# Fitting a nanobody to a TfoX/Sxy family protein

How do you cover an oily surface that has charged neighbors? Our site, on a TfoX/Sxy family protein from Alphaproteobacteria, mixes aliphatic and aromatic side chains with arginines and lysines. A binder must shield the former from water without stranding the latter.

Target sequence, possibly a single domain: MAPSADFLAFLKDQLRGLGHITTRRMFSGAGLYCDGLIFALILRDTLYFKVDDGNRQAYEAEGLEPFTYEARGRKVRIGAYWQVPERLFDDPDEMLDWARGALAAARRAPAKKKPRAKSKRASG

Starting nanobody: QVQLQESGGGLVQAGGSLRLSCAASGNISEFDAVGWYRQAPGKEREFVAGIIFELPLSADSVKGRFTISRDNAKNTVYLQMNSLKPEDTAVYYCAAENIDRRTTYWGQGTQVTVSS

Here is the predicted structure of the unmutated complex.
Amino acid sequence: MAPSADFLAFLKDQLRGLGHITTRRMFSGAGLYCDGLIFALILRDTLYFKVDDGNRQAYEAEGLEPFTYEARGRKVRIGAYWQVPERLFDDPDEMLDWARGALAAARRAPAKKKPRAKSKRASG
Amino acid sequence: QVQLQESGGGLVQAGGSLRLSCAASGNISEFDAVGWYRQAPGKEREFVAGIIFELPLSADSVKGRFTISRDNAKNTVYLQMNSLKPEDTAVYYCAAENIDRRTTYWGQGTQVTVSS
Repeated sequence: MAPSADFLAFLKDQLRGLGHITTRRMFSGAGLYCDGLIFALILRDTLYFKVDDGNRQAYEAEGLEPFTYEARGRKVRIGAYWQVPERLFDDPDEMLDWARGALAAARRAPAKKKPRAKSKRASG
Repeated sequence: QVQLQESGGGLVQAGGSLRLSCAASGNISEFDAVGWYRQAPGKEREFVAGIIFELPLSADSVKGRFTISRDNAKNTVYLQMNSLKPEDTAVYYCAAENIDRRTTYWGQGTQVTVSS
């Protein structure tokens, strides 16, 4: 089931302090982007934030785990996205703080090895 | 550069089954998400079932009736459709997507027609 427009608008409002948030629907969910970088996913009505070594400890302290499953005859760990604690939906300041961690993880992601010395246009 | 080719569509009686296949020309494991959409005449394209980060998902309208699977060795995604109903009649499209690049690759579609 695709997330409702109201739910997406709620998240955009809660996260407005992060920057300009865009969304893209995909399959039965949506991706959330800031500065063209995906930092969150909604799948099966569950919000996941991007996680790497820089913010993983906070998720572990909450007792959350990375998504792990078996594929192609081997174990695959999708440690890039973790479910957020449910309490964040009632605490906009904490939600924004965790989202900043997710955006920082998105900026560190190695799959984005663009020519960094010049960047896209205006840096430098 | 990635080509997706659907097969397995056709005409089937209500209550029957079909299995759709989507063969990819490139390495399908490169995509974050692969799956199926459908579009009936005069309606918007809707999600049917997919695998995102190897997690299978399906729309509520097909839950319990349709099963998605992937065979990475054969570079193929399958949709097993059971207990078909006339409202399942549509063109079924295979899709593959990299969420980082906001790019979706589509197949040409295969017609599924369920007669009452």

Numbering runs sequentially along each chain, without an antibody scheme. All structures and changes in binding here come from computation, not measurement. Each trial swaps binder residues in the baseline, the best design so far.

## Trial 1: I52V and F53N

In the binder's CDR2, I52 rests on target L43, while F53 lies against target L41 and I78 and hydrogen-bonds through its backbone to Y69. I'd call the pair neutral for predicted binding, so the baseline stays.

The binder shifts: V52 meets target M26 and F27, and N53 meets I38. Backbone bonds to target Y69 disappear, but new packing by binder L55 and P56 may compensate.

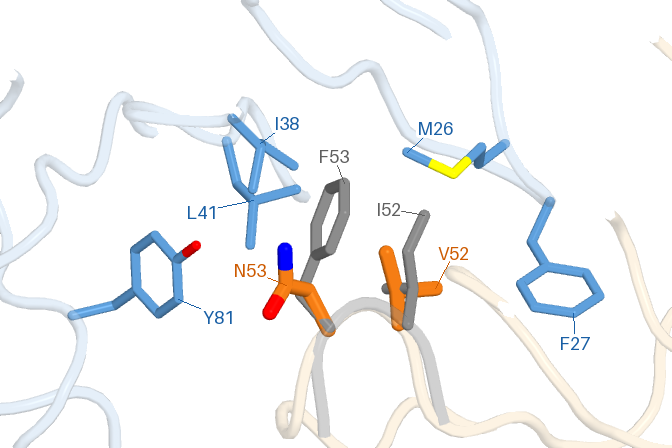
I52V and F53N near target M26, F27, I38 and L41, with the old binder overlaid on the new pose, old side chains gray, new ones orange and target residues blue. Throughout, dashed lines are the polar contacts of just the one model drawn; the text counts only contacts that most of the models share.

## Trial 2: E54G

E54, also in CDR2, makes a backbone hydrogen bond to target Y69. When E54G is modeled, the complex is destabilized, and the swap is dropped.

No reliable pose emerges. Glycine can still make backbone bonds, so the old contact does not explain the loss.

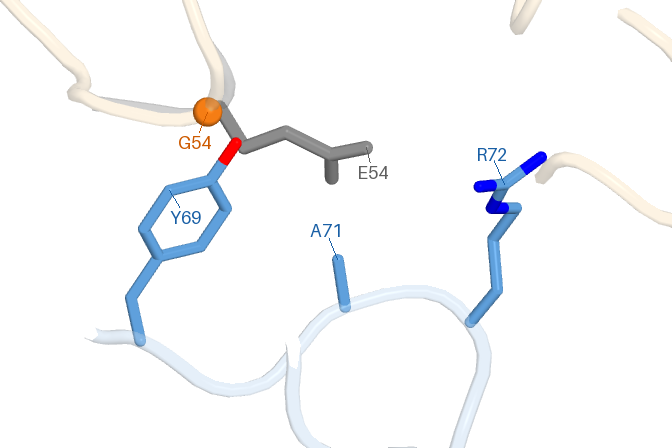
E54G overlaid on the earlier pose, near target Y69, A71 and R72.

## Trial 3: I52L, L55M and R102Y

Binder I52 touches target L43, and L55 touches F67. In CDR3, R102 lies against target R24 and Y33, with a backbone bond to R24. Predicted affinity is higher, and this variant becomes the baseline.

L52 now spans target F27 and L43, M55 spans F67 and Y69, and Y102 keeps the packing against R24 and Y33. Broader hydrophobic coverage and one less positive charge beside R24 may both help, but we cannot divide the credit.

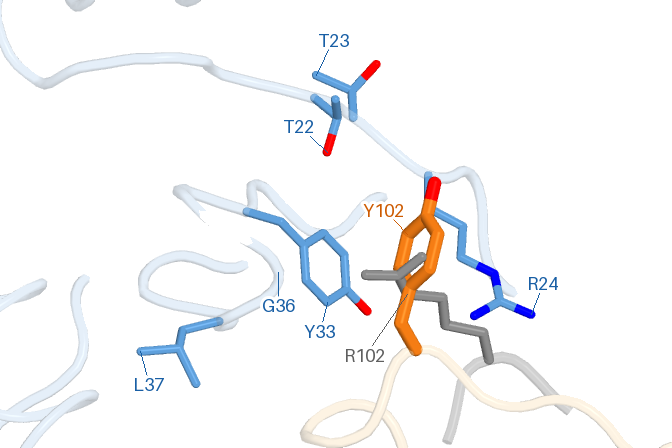
R102Y beside target R24, Y33, G36 and L37.

## Trial 4: R101K

R101 in CDR3 only grazes target K112. The R101K form is predicted to grip about as tightly, leaving the baseline unchanged.

K101 packs against target K112 and bonds to its backbone, while its own backbone bonds to R24. The charge is conserved, and these extra contacts apparently add little.

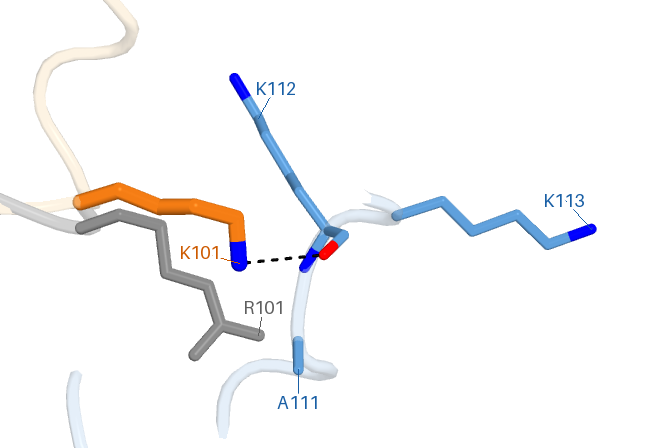
R101K near target A111, K112 and K113.

## Trial 5: I51T, I99P and D100T

I51 in CDR2 brushes target F27. In CDR3, I99 nestles among target M26, I38 and L41 and makes a backbone bond to Y33, while D100 touches I38 and pairs with K50. I'd call this set a predicted loser, and it is discarded.

The variant has no dependable pose. Proline lacks a backbone NH and restricts loop shape, but either threonine could also be responsible.

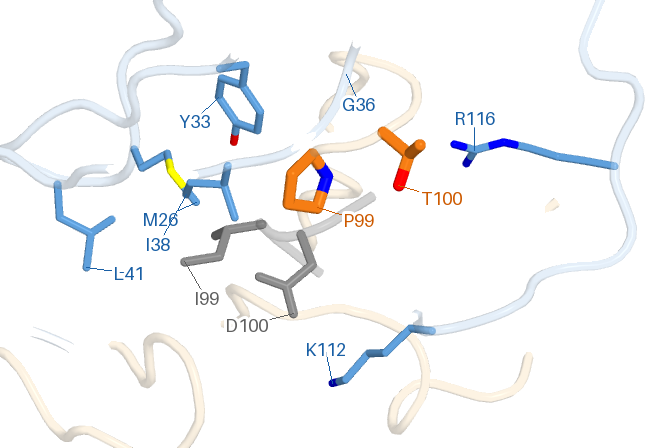
I99P and D100T near target M26, Y33, I38 and L41.

## Trial 6: D100L and R101E

Binder D100 touches target I38 and forms a salt bridge with K50, while R101 skims K112. In the model, the complex is severely destabilized, so neither swap stays.

No convincing pose remains. Moving the acid one position along evidently fails to replace the aspartate, although the swaps' separate effects are unknown.

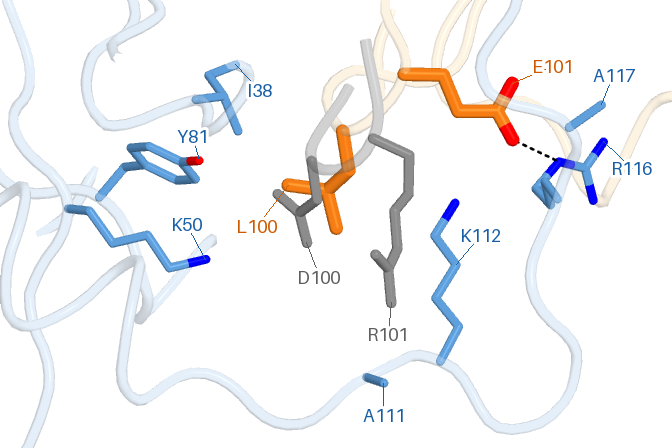
D100L and R101E near target I38, K50 and K112.

## Trial 7: I28L and E54G

I28 in CDR1 has no consistent target contact, and E54 now only brushes target Y69. Computed affinity rises, and both swaps enter the baseline.

L28 makes no lasting contact either, but G54 forms a backbone bond to target Y69, and binder Y102 reaches M26. Since E54G alone fared worse in trial 2, its effect may depend on the remodeled CDR2, or I28L may help indirectly.

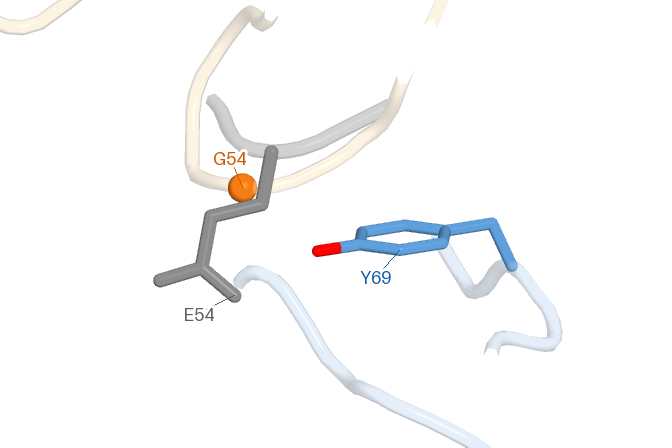
E54G beside target Y69.

## Trial 8: R101Y

Binder R101 now rests against target L37. The R101Y form is expected to grip less tightly and is set aside.

Y101 packs along target K112 through P115 and bonds to the backbone there. However, binder D100 loses its backbone bond to target I38, and Y102 leaves M26. The new contacts probably pull CDR3 out of a better position.

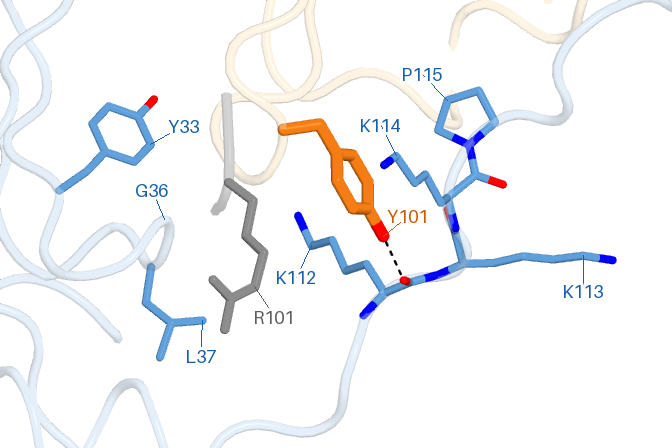
R101Y with target L37 and K112 through P115.

## Trial 9: F31Y and F53L

F31 in CDR1 lies on target P115. Binder F53 covers target L41, I78 and Y81, with a backbone bond to Y69. I'd expect this pair to be a loser for binding, so we keep the baseline.

The pose moves, Y31 finds no stable partner, and L53 retains only target I78. Lost hydrophobic coverage is plausible, but F53L is not isolated here, and trial 1 tolerated a smaller residue at 53 in another pose.

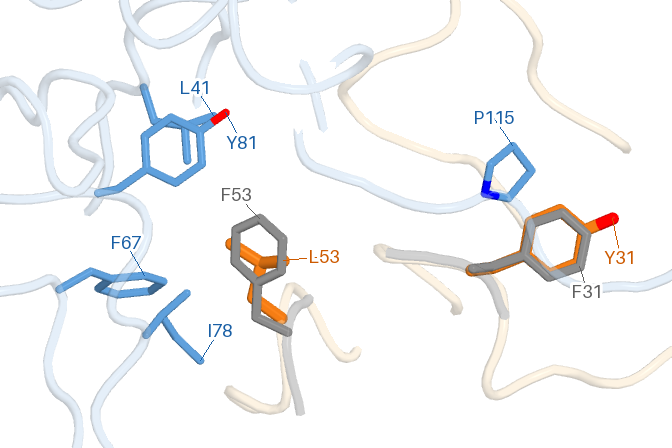
F31Y and F53L near target L41, I78, Y81 and P115.

## Trial 10: D32Y

D32 in CDR1 forms a salt bridge with target K112. Modeling D32Y destabilizes the complex sharply, and the aspartate stays.

No trustworthy pose is found. Tyrosine removes the lysine's counter-charge and adds bulk, either of which could explain the loss.

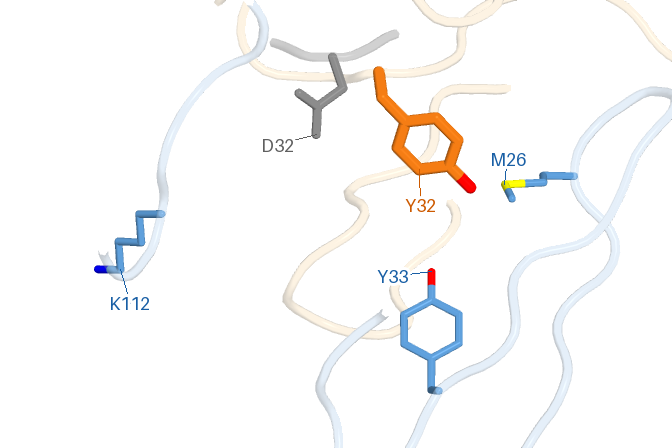
D32Y near target M26, Y33 and K112.

## Trial 11: I99V, D100V and Y102E

Binder I99 contacts target M26, Y33, I38 and L41, D100 bonds backbone to backbone with I38, and Y102 covers R24, M26 and Y33. Predicted affinity is far lower, and the set is rejected.

The binder finds no settled pose. These swaps trim hydrophobic surface at 99 and 102 and put a β-branched residue at 100, so there are several suspects.

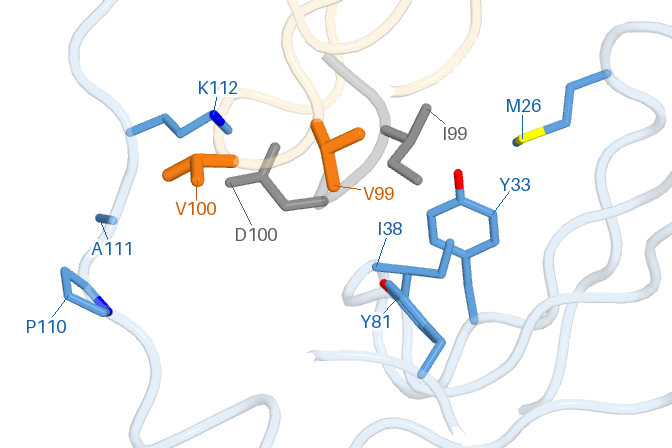
I99V and D100V overlaid on the earlier pose, near target M26, Y33, I38 and K112.

## Trial 12: D100T

Binder D100 packs against target I38 as well as bonding to its backbone. The D100T form is predicted to grip far less tightly, so it goes no further.

T100 merely grazes target G36 and I38, and the backbone bond is gone. Binder S25 and F31 also release target K118 and P115. Aspartate may support a loop shape that threonine cannot, consistent with the losses on replacing it in trials 5, 6 and 11.

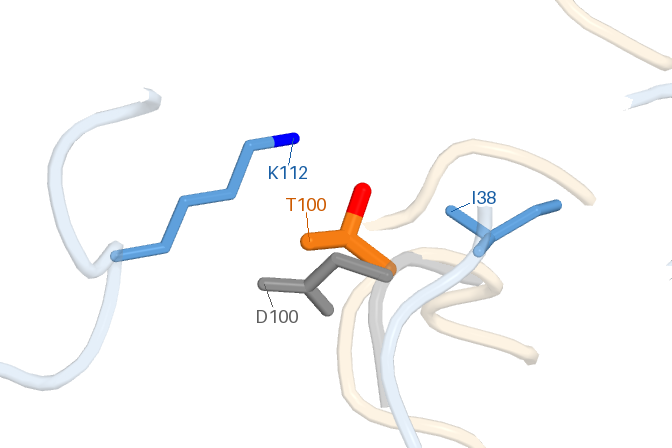
D100T near target I38 and K112.

## Trial 13: E97L

E97 in CDR3, which paired with target R24 in the starting design, now just brushes M26 and F27. I'd call E97L a big predicted winner, and it becomes the baseline.

L97 itself only skims target M26. The gains lie elsewhere: binder N98 hydrogen-bonds to target K112, I99 reaches Y81, and F47 meets S28. Removing an unpaired charge beside hydrophobic residues probably lets the interface settle.

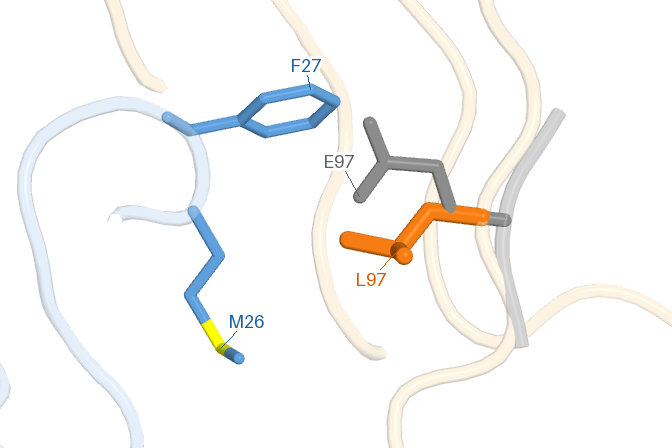
E97L beside target M26 and F27.

## Trial 14: D32S, V34Y and I99F

Binder D32 pairs with target K112, and nearby V34 grazes F27. Binder I99 sits among target M26, I38, L41 and Y81. The modeled complex is greatly destabilized, so the baseline stands.

The pose shifts, S32 loses the salt bridge, and Y34 still only grazes target F27. F99 keeps most of isoleucine's partners but loses Y81. The missing charge would fit trial 10, though either new ring could contribute.

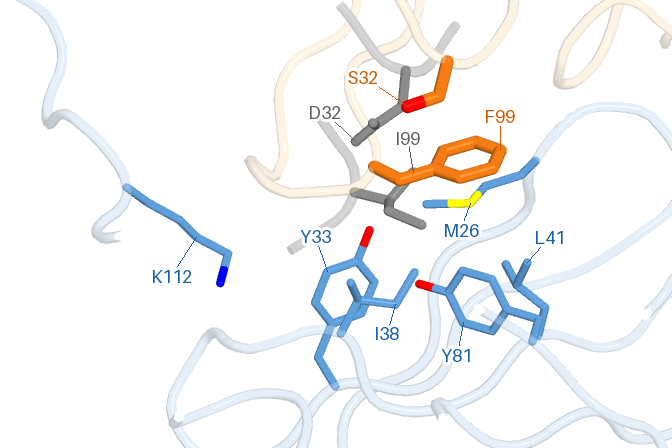
D32S and I99F near target M26, I38, L41, Y81 and K112.

## Trial 15: F53W, M55L and Y102A

Binder F53 covers target L41, F67 and I78, M55 covers F67 and Y69, and Y102 covers R24, M26 and Y33. Computed affinity falls, and none of these swaps is kept.

W53 adds target Y81, but L55 lacks methionine's backbone bond to Y69, and A102 no longer reaches M26. Binder N98 also releases target K112. These losses may outweigh the larger ring's gain, with no single swap clearly to blame.

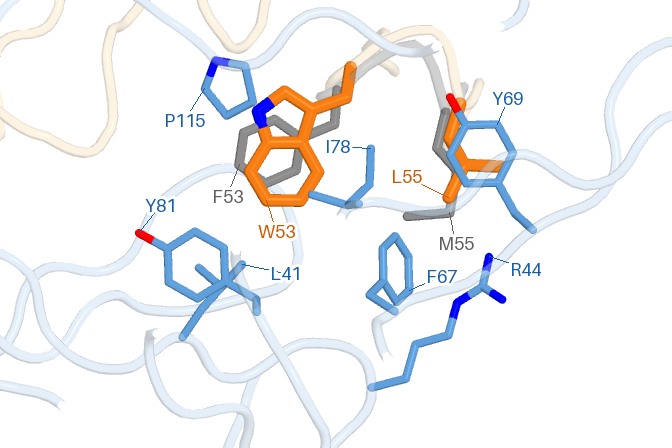
F53W and M55L near target L41, F67, Y69, I78 and Y81.

## Trial 16: L97F

Binder L97 makes only glancing contact with target M26. The L97F form is expected to grip less tightly, so leucine stays.

F97 packs against target R24, M26 and F27, but binder L52 loses L43 and N98 loses K112. The ring probably takes up room its neighbors need.

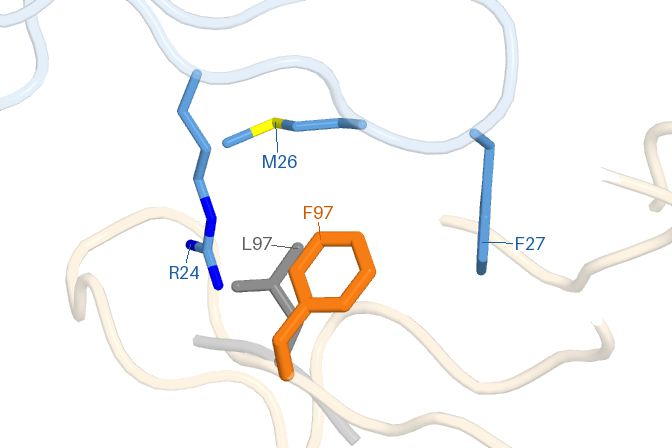
L97F against target R24, M26 and F27.

## What the target wants

The best design comes from trial 13 and carries I28L, I52L, E54G, L55M, E97L and R102Y. It is predicted to bind far better than the start.

Final sequence: QVQLQESGGGLVQAGGSLRLSCAASGNLSEFDAVGWYRQAPGKEREFVAGILFGMPLSADSVKGRFTISRDNAKNTVYLQMNSLKPEDTAVYYCAALNIDRYTTYWGQGTQVTVSS

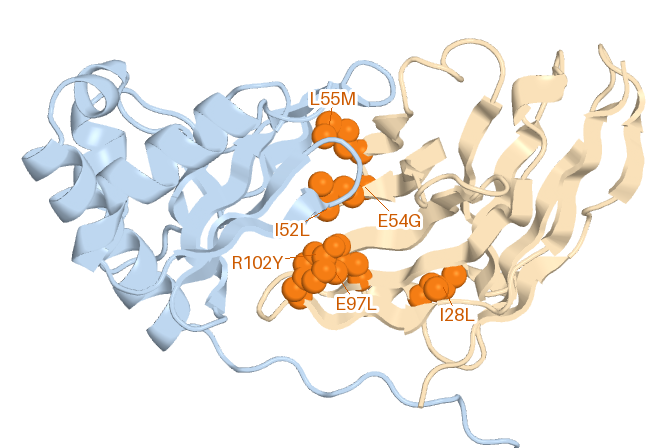
The whole final complex, with the target pale blue, the binder pale orange and side chains changed from the start as orange spheres.

The predictions favor broad hydrophobic coverage. Binder A33, Y37, F47, L52 and L57 surround target F27. Binder F53 and M55 cover the patch around target F67, Y69 and I78, with G54 adding a backbone bond. In CDR3, I99 fits among target M26, I38, L41 and Y81, while aromatic Y102 lies against R24 and Y33. Several of these preferences rest on combined swaps.

Single swaps give firmer guidance. The predictions favor aspartate at binder position 32, opposite target K112, and at 100, where the backbone meets target I38. Position 97 does best with a medium-sized, uncharged leucine, and 101 accepts arginine or lysine. They argue against replacing either aspartate, leaving an unpaired acid at 97, or adding rings at 97 or 101, where new contacts come at the neighbors' expense.